User: What surface does this minibinder cover on its target, a bacterial cytosolic protein or possibly one domain of it?

Target sequence: MSAHDRRAILQRMARLEGQVRGIRQMLEEDRDCPEVLNQMAAARAALDKVARMVFEDHLDHCLVDVIRDGDADEPIASIKAAFARYFLP

Starting binder: MTGRQAWENYEEAGRDYPRIPSSLKSKARERLRADPEATERKARAAQRLLDVVAELFRRGLEHEEALARRAEREDEEEERRTGGRRRR

In silico complex, binder last:
């Protein structure tokens, strides 16, 4: 993973941590359920964006390995496993 | 056949699968061009990887469409119970 891509991912994760902390505070303050659910939906979308970035970085590394080695078997298995864990629950 | 020719044949014969990230195809092309020992084996391995990725993205799109249809059905049921109208 490039230093630029890692920094972008970590910045998004830092914002997500703040979002989750804010949701906890809203629950402690007994804020309206629709308001809390809207913030939870936003946090979920933010996490999904990070997950896509992480997965695409994995694809890039797998491509490098496949072209270097001329063998797609193990990289394909790795990609399928990663995809299933997050995107096919 | 050279690895470059095999990759070029793959791209020319390629089905229009817009689900493969365009950057991934570009990186494959660039790396095969830059490899002075690019072989047919390396090009075919890259093709296999991209075909798998295209299939995974297709399955993900089908899953999203199925969720959208279910959500539309639930929204329609809620509208019937409340008699309300949704704003755009």

Model: It covers a mostly helical surface with a hydrophobic strip formed by target Phe55, Leu59, Leu63, Ile67, Ile76, Ile79 and Phe83, bordered by acidic Asp60 and Asp73. The 88-residue binder meets it with two helices, the first presenting Leu24, Ala28 and Leu32, the second Leu49, Val52, Val53, Leu56 and Phe57. Every structure and binding effect here is computed, not measured.

User: What does Arg59Leu do in the binder?

Model: The modelled interaction is essentially unchanged, so the substitution is not kept. Arg59, on the second helix, only grazes target Leu88. Leucine makes no lasting contact, while binder His63 settles against Leu88.

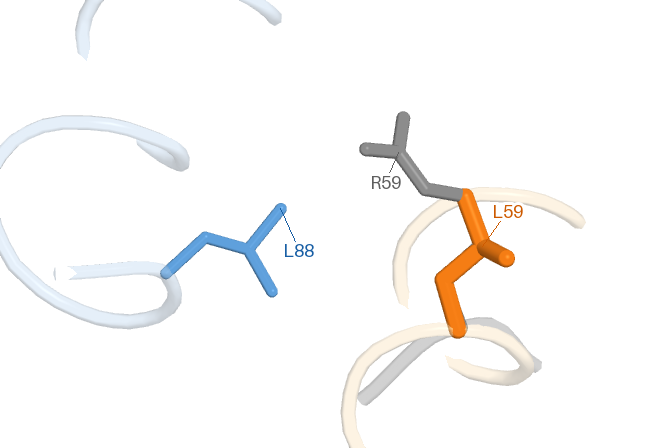
Arg59Leu beside target Leu88, with the old side chain in gray, the new one in orange and the target in blue. Each close-up shows one of several predicted models, with close polar atoms joined by dashes; a bond that most other predictions lack is treated as absent in the text.

User: What about Ala45Met, Leu49Gln, Leu56Lys and Glu64Asp together?

Model: This mutant is predicted to destabilize the complex severely and is dropped. In the starting binder, Ala45 rests on the target's Gly70 and Asp71 loop, Leu49 against Leu63, Val66 and Ile79, and Leu56 against Ile79, Lys80 and Phe83, while Glu64 skims Arg52. The mutant cannot be placed reliably. Polar groups on the hydrophobic strip are a plausible cause, though no substitution is isolated.

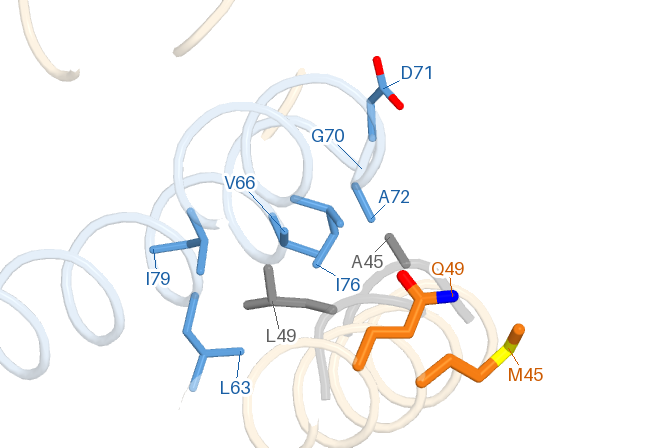
Leu49Gln and Ala45Met, with target Leu63, Val66, Gly70, Asp71 and Ile79.

User: And Glu64Asp alone?

Model: Predicted binding stays level, and Glu64 remains. The shorter aspartate gives up the faint contact with target Arg52, and binder Phe57 leaves target Leu59. This suggests that the previous mutant's trouble lies among its other three substitutions.

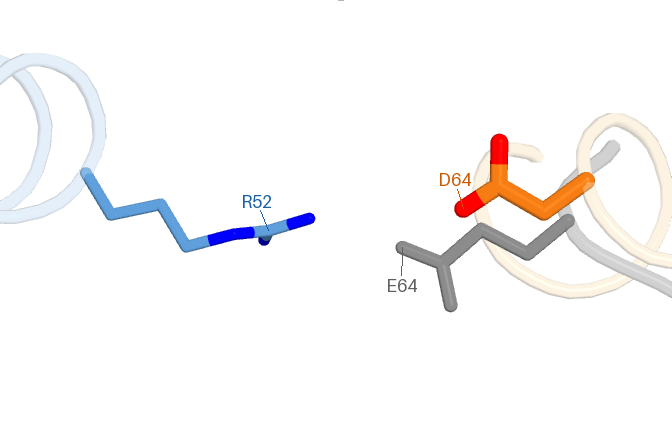
Glu64Asp near target Arg52.

User: How does Gly3Ala fare?

Model: It is expected to bind about as well as the start, which is still the best design so far. Neither residue engages the target from this spot early in the first helix. Elsewhere, binder Arg31 gains target Leu63, binder Val53 gains Ile79, and binder Phe57 trades Leu59 for Phe83, to no net effect.

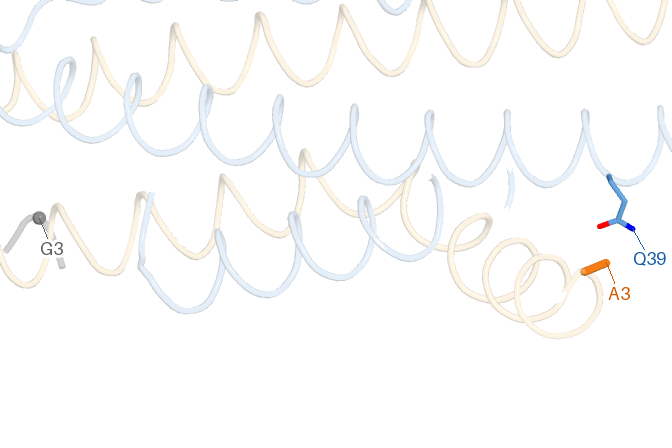
Gly3Ala with target Gln39, the old binder superimposed on the new pose.

User: What happens with Ala28Arg?

Model: The modelled interaction gets much weaker, so Ala28 stays. Its methyl group sits against target Leu63, and with arginine no dependable binding arrangement emerges. A long, charged side chain probably does not fit this close, nonpolar contact.

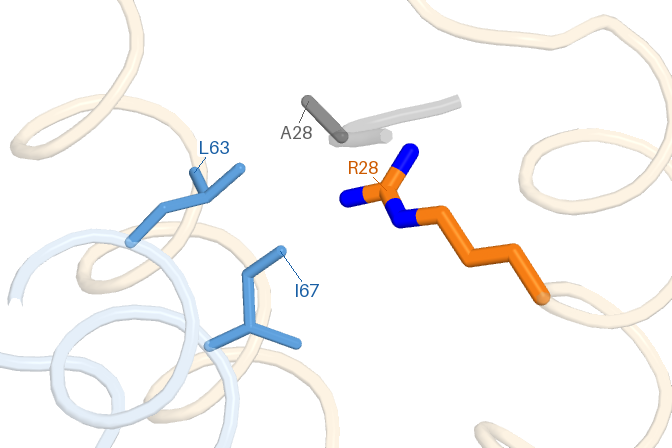
Ala28Arg overlaid on the earlier design's pose, with target Leu63 and Ile67.

User: And Arg59Ala?

Model: No real change in stability is predicted, and it is not adopted. Alanine brushes target Leu88 much as arginine does, and binder His63 again moves against Leu88. With leucine also tolerated, position 59 seems to contribute little in this design.

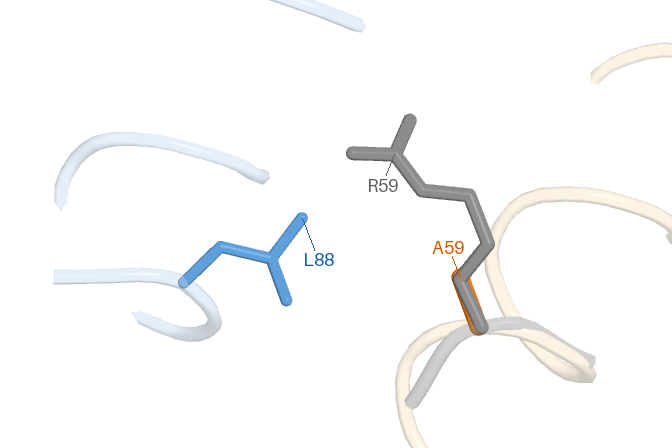
Arg59Ala beside target Leu88.

User: What do Lys27Arg and Arg41Tyr do together?

Model: The mutant is expected to be a weaker binder and is set aside. Arg27 preserves lysine's salt bridge to target Asp60. Tyr41, however, hardly reaches target Gly70, whose backbone accepts a hydrogen bond from Arg41. Binder Leu49 also gains target Pro75, and binder Arg48 loses Ile76. The missing hydrogen bond is a reasonable suspect, but the substitutions are not separated.

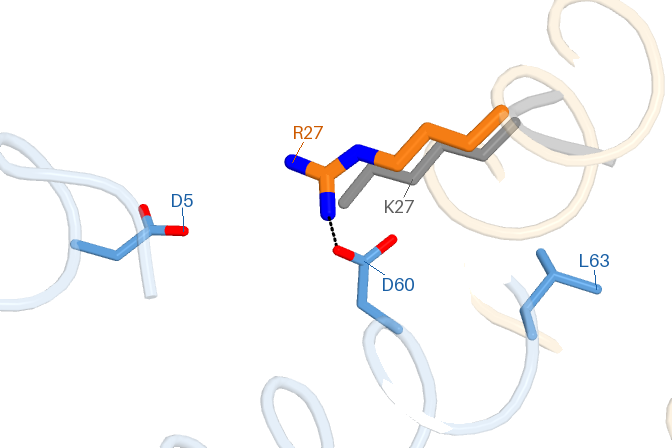
Lys27Arg with target Asp5, Asp60 and Leu63.

User: How about Leu24Val with Leu32Val?

Model: A large destabilization is predicted, so both leucines stay. On the first helix, Leu24 lies against target Leu59 and Leu63, and Leu32 against Ile67. The mutant has no trustworthy placement. Valine is still hydrophobic, but it is shorter and less favorable in a helix, so lost reach or helix stability at either position could be responsible.

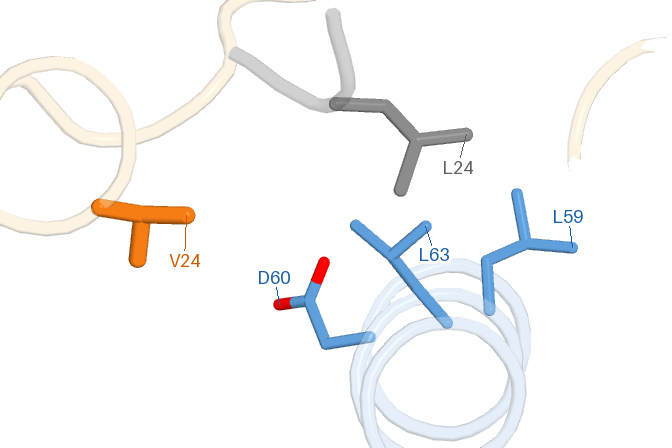
Leu24Val overlaid on the earlier design's pose, with target Leu59, Asp60 and Leu63.

User: What about Gly3Ala with His63Arg?

Model: This pair is predicted to stabilize the complex greatly and becomes the best design so far. Ala3 still makes no steady contact. On the second helix, His63 only skims target Phe87, whereas Arg63 lies along Leu88 and Pro89 at the end of the target chain. Binder Asp16 also forms salt bridges with target Lys49 and Arg52. Since Gly3Ala alone is neutral, His63Arg or the combination seems responsible, perhaps partly through those new charge pairs.

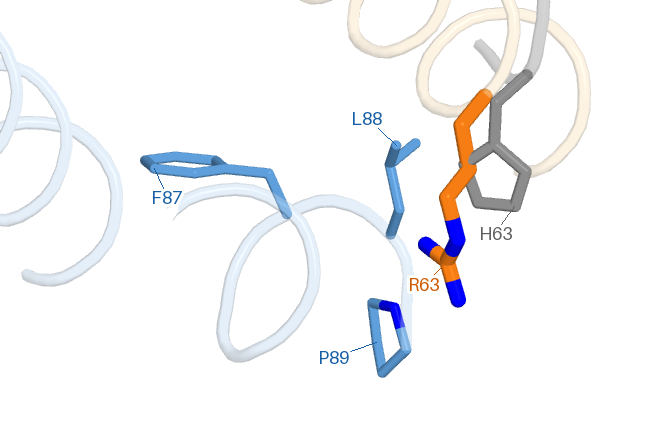
His63Arg with target Phe87, Leu88 and Pro89.

User: On that design, what do Asp16Glu and Leu49Glu do?

Model: They make the modelled interaction far weaker, and neither is kept. Binder Asp16 pairs with target Lys49 and Arg52, and binder Leu49 nestles against Leu63 and Ile79, but the mutant's position is too uncertain to assign contacts. Burying a charge at 49 is probably costly, consistent with the earlier mutant containing Leu49Gln, although both carry other substitutions.

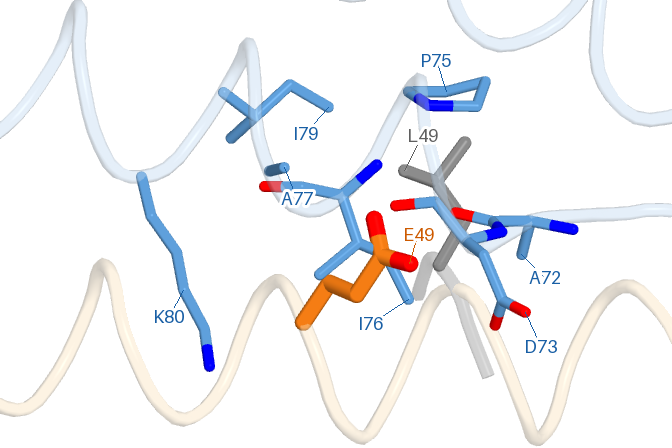
Leu49Glu overlaid on the earlier design's pose, with target residues including Pro75, Ile76 and Ile79.

User: And Pro18Ser?

Model: This is expected to be a stronger binder, and it is carried forward. Neither proline nor serine holds on to the target, but neighboring binder Tyr17 gains contact with target Phe83, while binder Arg31 loses Leu63 and binder Val53 loses Ile79. Proline restricts the backbone and lacks an amide hydrogen, so replacing it may let the first helix present Tyr17 better.

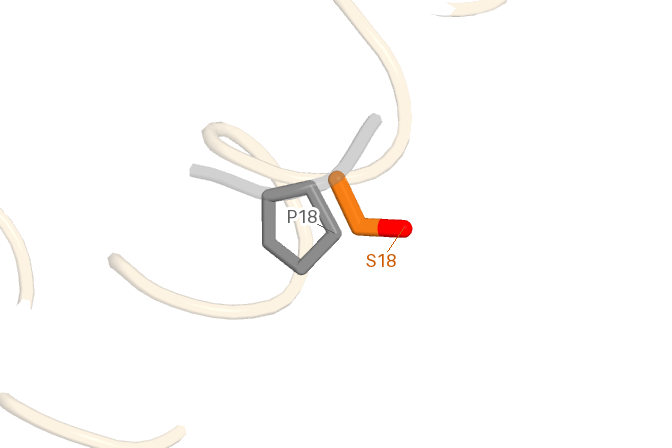
Pro18Ser, with no target residue near enough to draw.

User: What comes of Glu12Ile with Arg59Lys?

Model: The complex is predicted to be much less stable, so the pair is discarded. Glu12 lies at the fringe of target Lys49 and Arg52, and isoleucine makes no lasting contact. Arg59 by now rests against target Leu88, which lysine only brushes. Binder Tyr17 also loses Phe83. Removing an acid near a basic patch may matter, but these modest contact changes do not fully explain so large a drop.

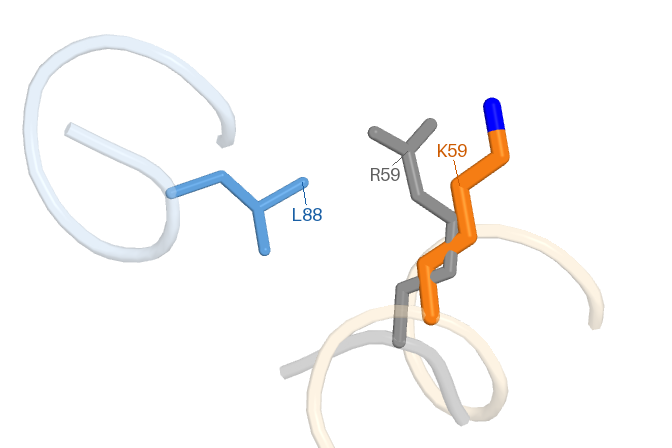
Arg59Lys beside target Leu88.

User: What about Pro21Leu, Lys25Ala, Arg31Met and Arg69Glu?

Model: The modelled interaction gets stronger, and all four enter the best design so far. Only position 31 contacts the target: methionine keeps arginine's hold on Val64 and Ile67 and adds Leu63. Binder Asp16 also draws against target Lys49, while binder Arg63 loses Leu88. Methionine suits that nonpolar patch, but Leu21 and Ala25 could help by favoring the helix, so the credit cannot be assigned.

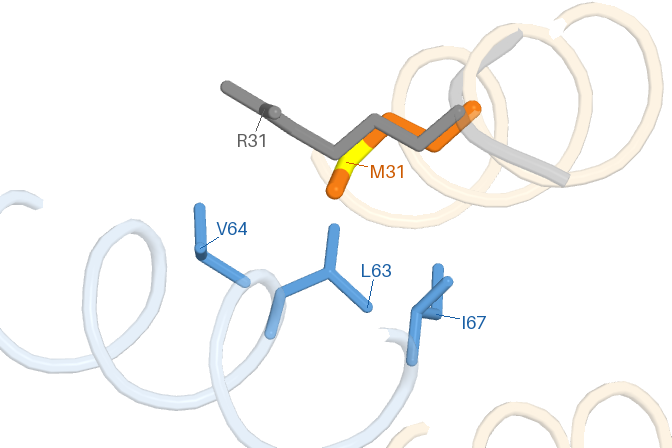
Arg31Met with target Leu63, Val64 and Ile67.

User: How do Phe57Tyr and Gly60Leu fare?

Model: They are predicted to destabilize the complex and are left out. Tyr57 meets target Phe55 and Phe83 as phenylalanine does. Gly60 scarcely reaches target Phe83 and Leu88, whereas Leu60 presses against Phe83 and Phe87, and binder Arg63 regains Leu88. However, binder Tyr17 loses Phe83, and binder Leu56 loses Ile79 and Lys80. The added bulk or hydroxyl may displace more useful packing nearby.

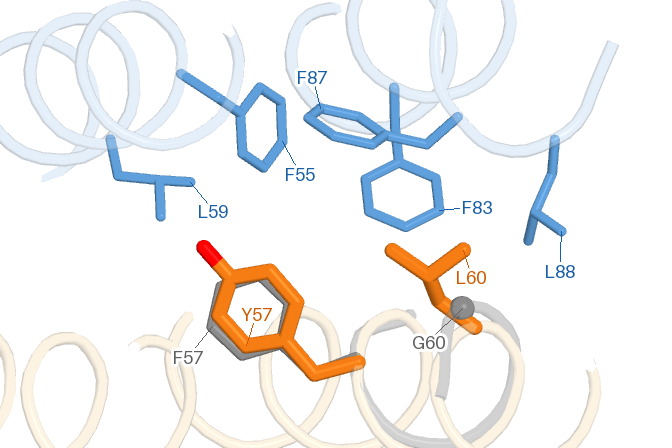
Phe57Tyr and Gly60Leu with target Phe55, Leu59, Phe83, Phe87 and Leu88.

User: What does Arg48Gly do?

Model: Expected binding is about the same, so Arg48 is retained. Arginine lies across target Ala72 and Ile76 and forms a salt bridge with Asp73, while glycine keeps only a glancing contact with Ile76. The contacts alone would suggest a loss. Perhaps this salt bridge gains little over each charge being solvated by water.

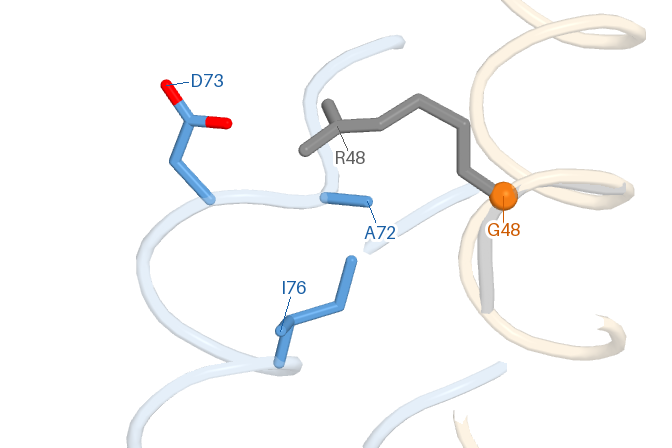
Arg48Gly with target Ala72, Asp73 and Ile76.

User: And Asp16Tyr with Lys27Gly?

Model: A much weaker binder is expected, and the mutant is rejected. Asp16's salt bridges to target Lys49 and Arg52 disappear, as does Lys27's to Asp60. The binder shifts, and its Tyr16 hydrogen bonds to Asp60 instead. Binder Ile20, Leu24 and Leu49 gain target Leu63, Ile67 and Cys62 respectively, but binder Tyr17 leaves Arg52 and Phe83, and binder Arg19 loses its salt bridge to Glu56. The charge pairs may together hold the first helix in register.

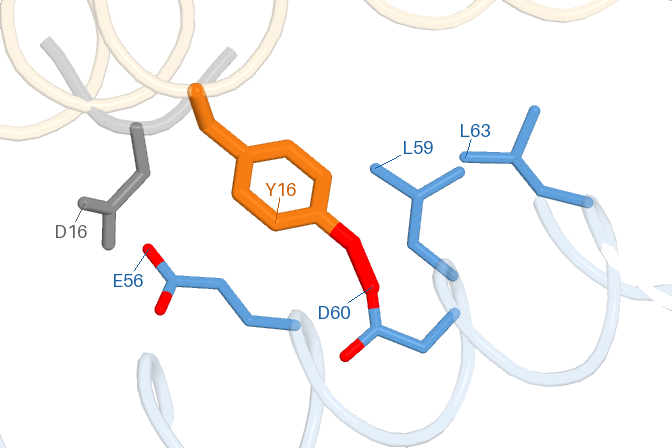
Asp16Tyr with target Glu56, Leu59, Asp60 and Leu63, the old binder superimposed on the new pose.

User: What about Ser26Arg, Glu30Arg, Met31Arg and Arg63His?

Model: The modelled interaction holds steady, and none is carried forward. Positions 26 and 30 make no persistent target contact before or after. Arg31 keeps target Val64 and Ile67 but loses Leu63, and His63 touches target Pro89 as Arg63 does. Neither Met31 nor Arg63 therefore looks essential in this design, unless the other substitutions compensate.

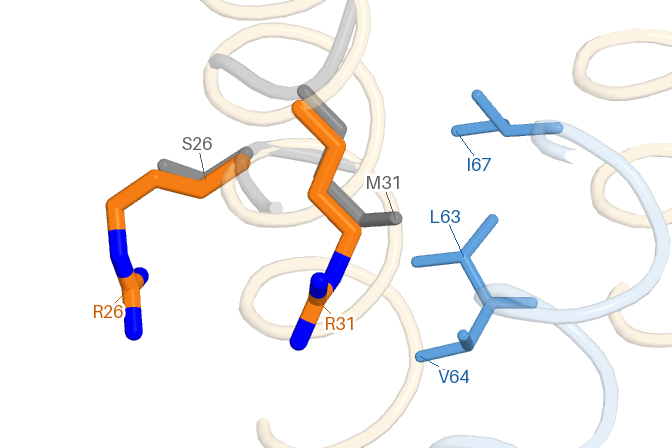
Met31Arg and Ser26Arg with target Leu63, Val64 and Ile67.

User: Which design is best overall?

Model: It is the one carrying Gly3Ala, Pro18Ser, Pro21Leu, Lys25Ala, Arg31Met, His63Arg and Arg69Glu. It is expected to be a far stronger binder than the start, and its interface is predicted with confidence.

Final binder: MTARQAWENYEEAGRDYSRILSSLASKAREMLRADPEATERKARAAQRLLDVVAELFRRGLEREEALAERAEREDEEEERRTGGRRRR

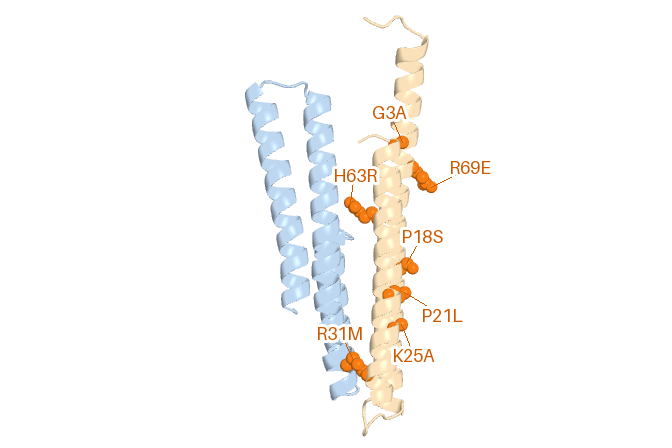
The final complex, with the target in pale blue, the binder in pale orange and side chains that differ from the start as orange spheres.

User: What does this target want from a binder?

Model: The predictions favor a closely fitted hydrophobic face. Binder Leu24, Ala28 and Leu32 cover target Leu59, Leu63 and Ile67, while binder Leu49, Val52, Val53, Leu56 and Phe57 extend that cover over Ile76, Ile79, Phe55 and Phe83, with binder Tyr17 also reaching Phe83. Around this face they favor complementary polar groups: an acid at binder position 16 for target Lys49 and Arg52, bases at 19 and 27 for Glu56 and Asp60, and arginine at 41 for the Gly70 backbone. Replacing proline at 18 helps without any direct contact, while Arg48, and in the starting design Arg59 and Glu64, tolerate the single substitutions tried.

The clearest thing to avoid is a large, charged residue at 28. On the less direct evidence of combined substitutions, the predictions also disfavor polar residues at 49 and 56, shorter side chains at 24 and 32, extra bulk around 57 and 60, and loss of the charges at 12, 16 and 27.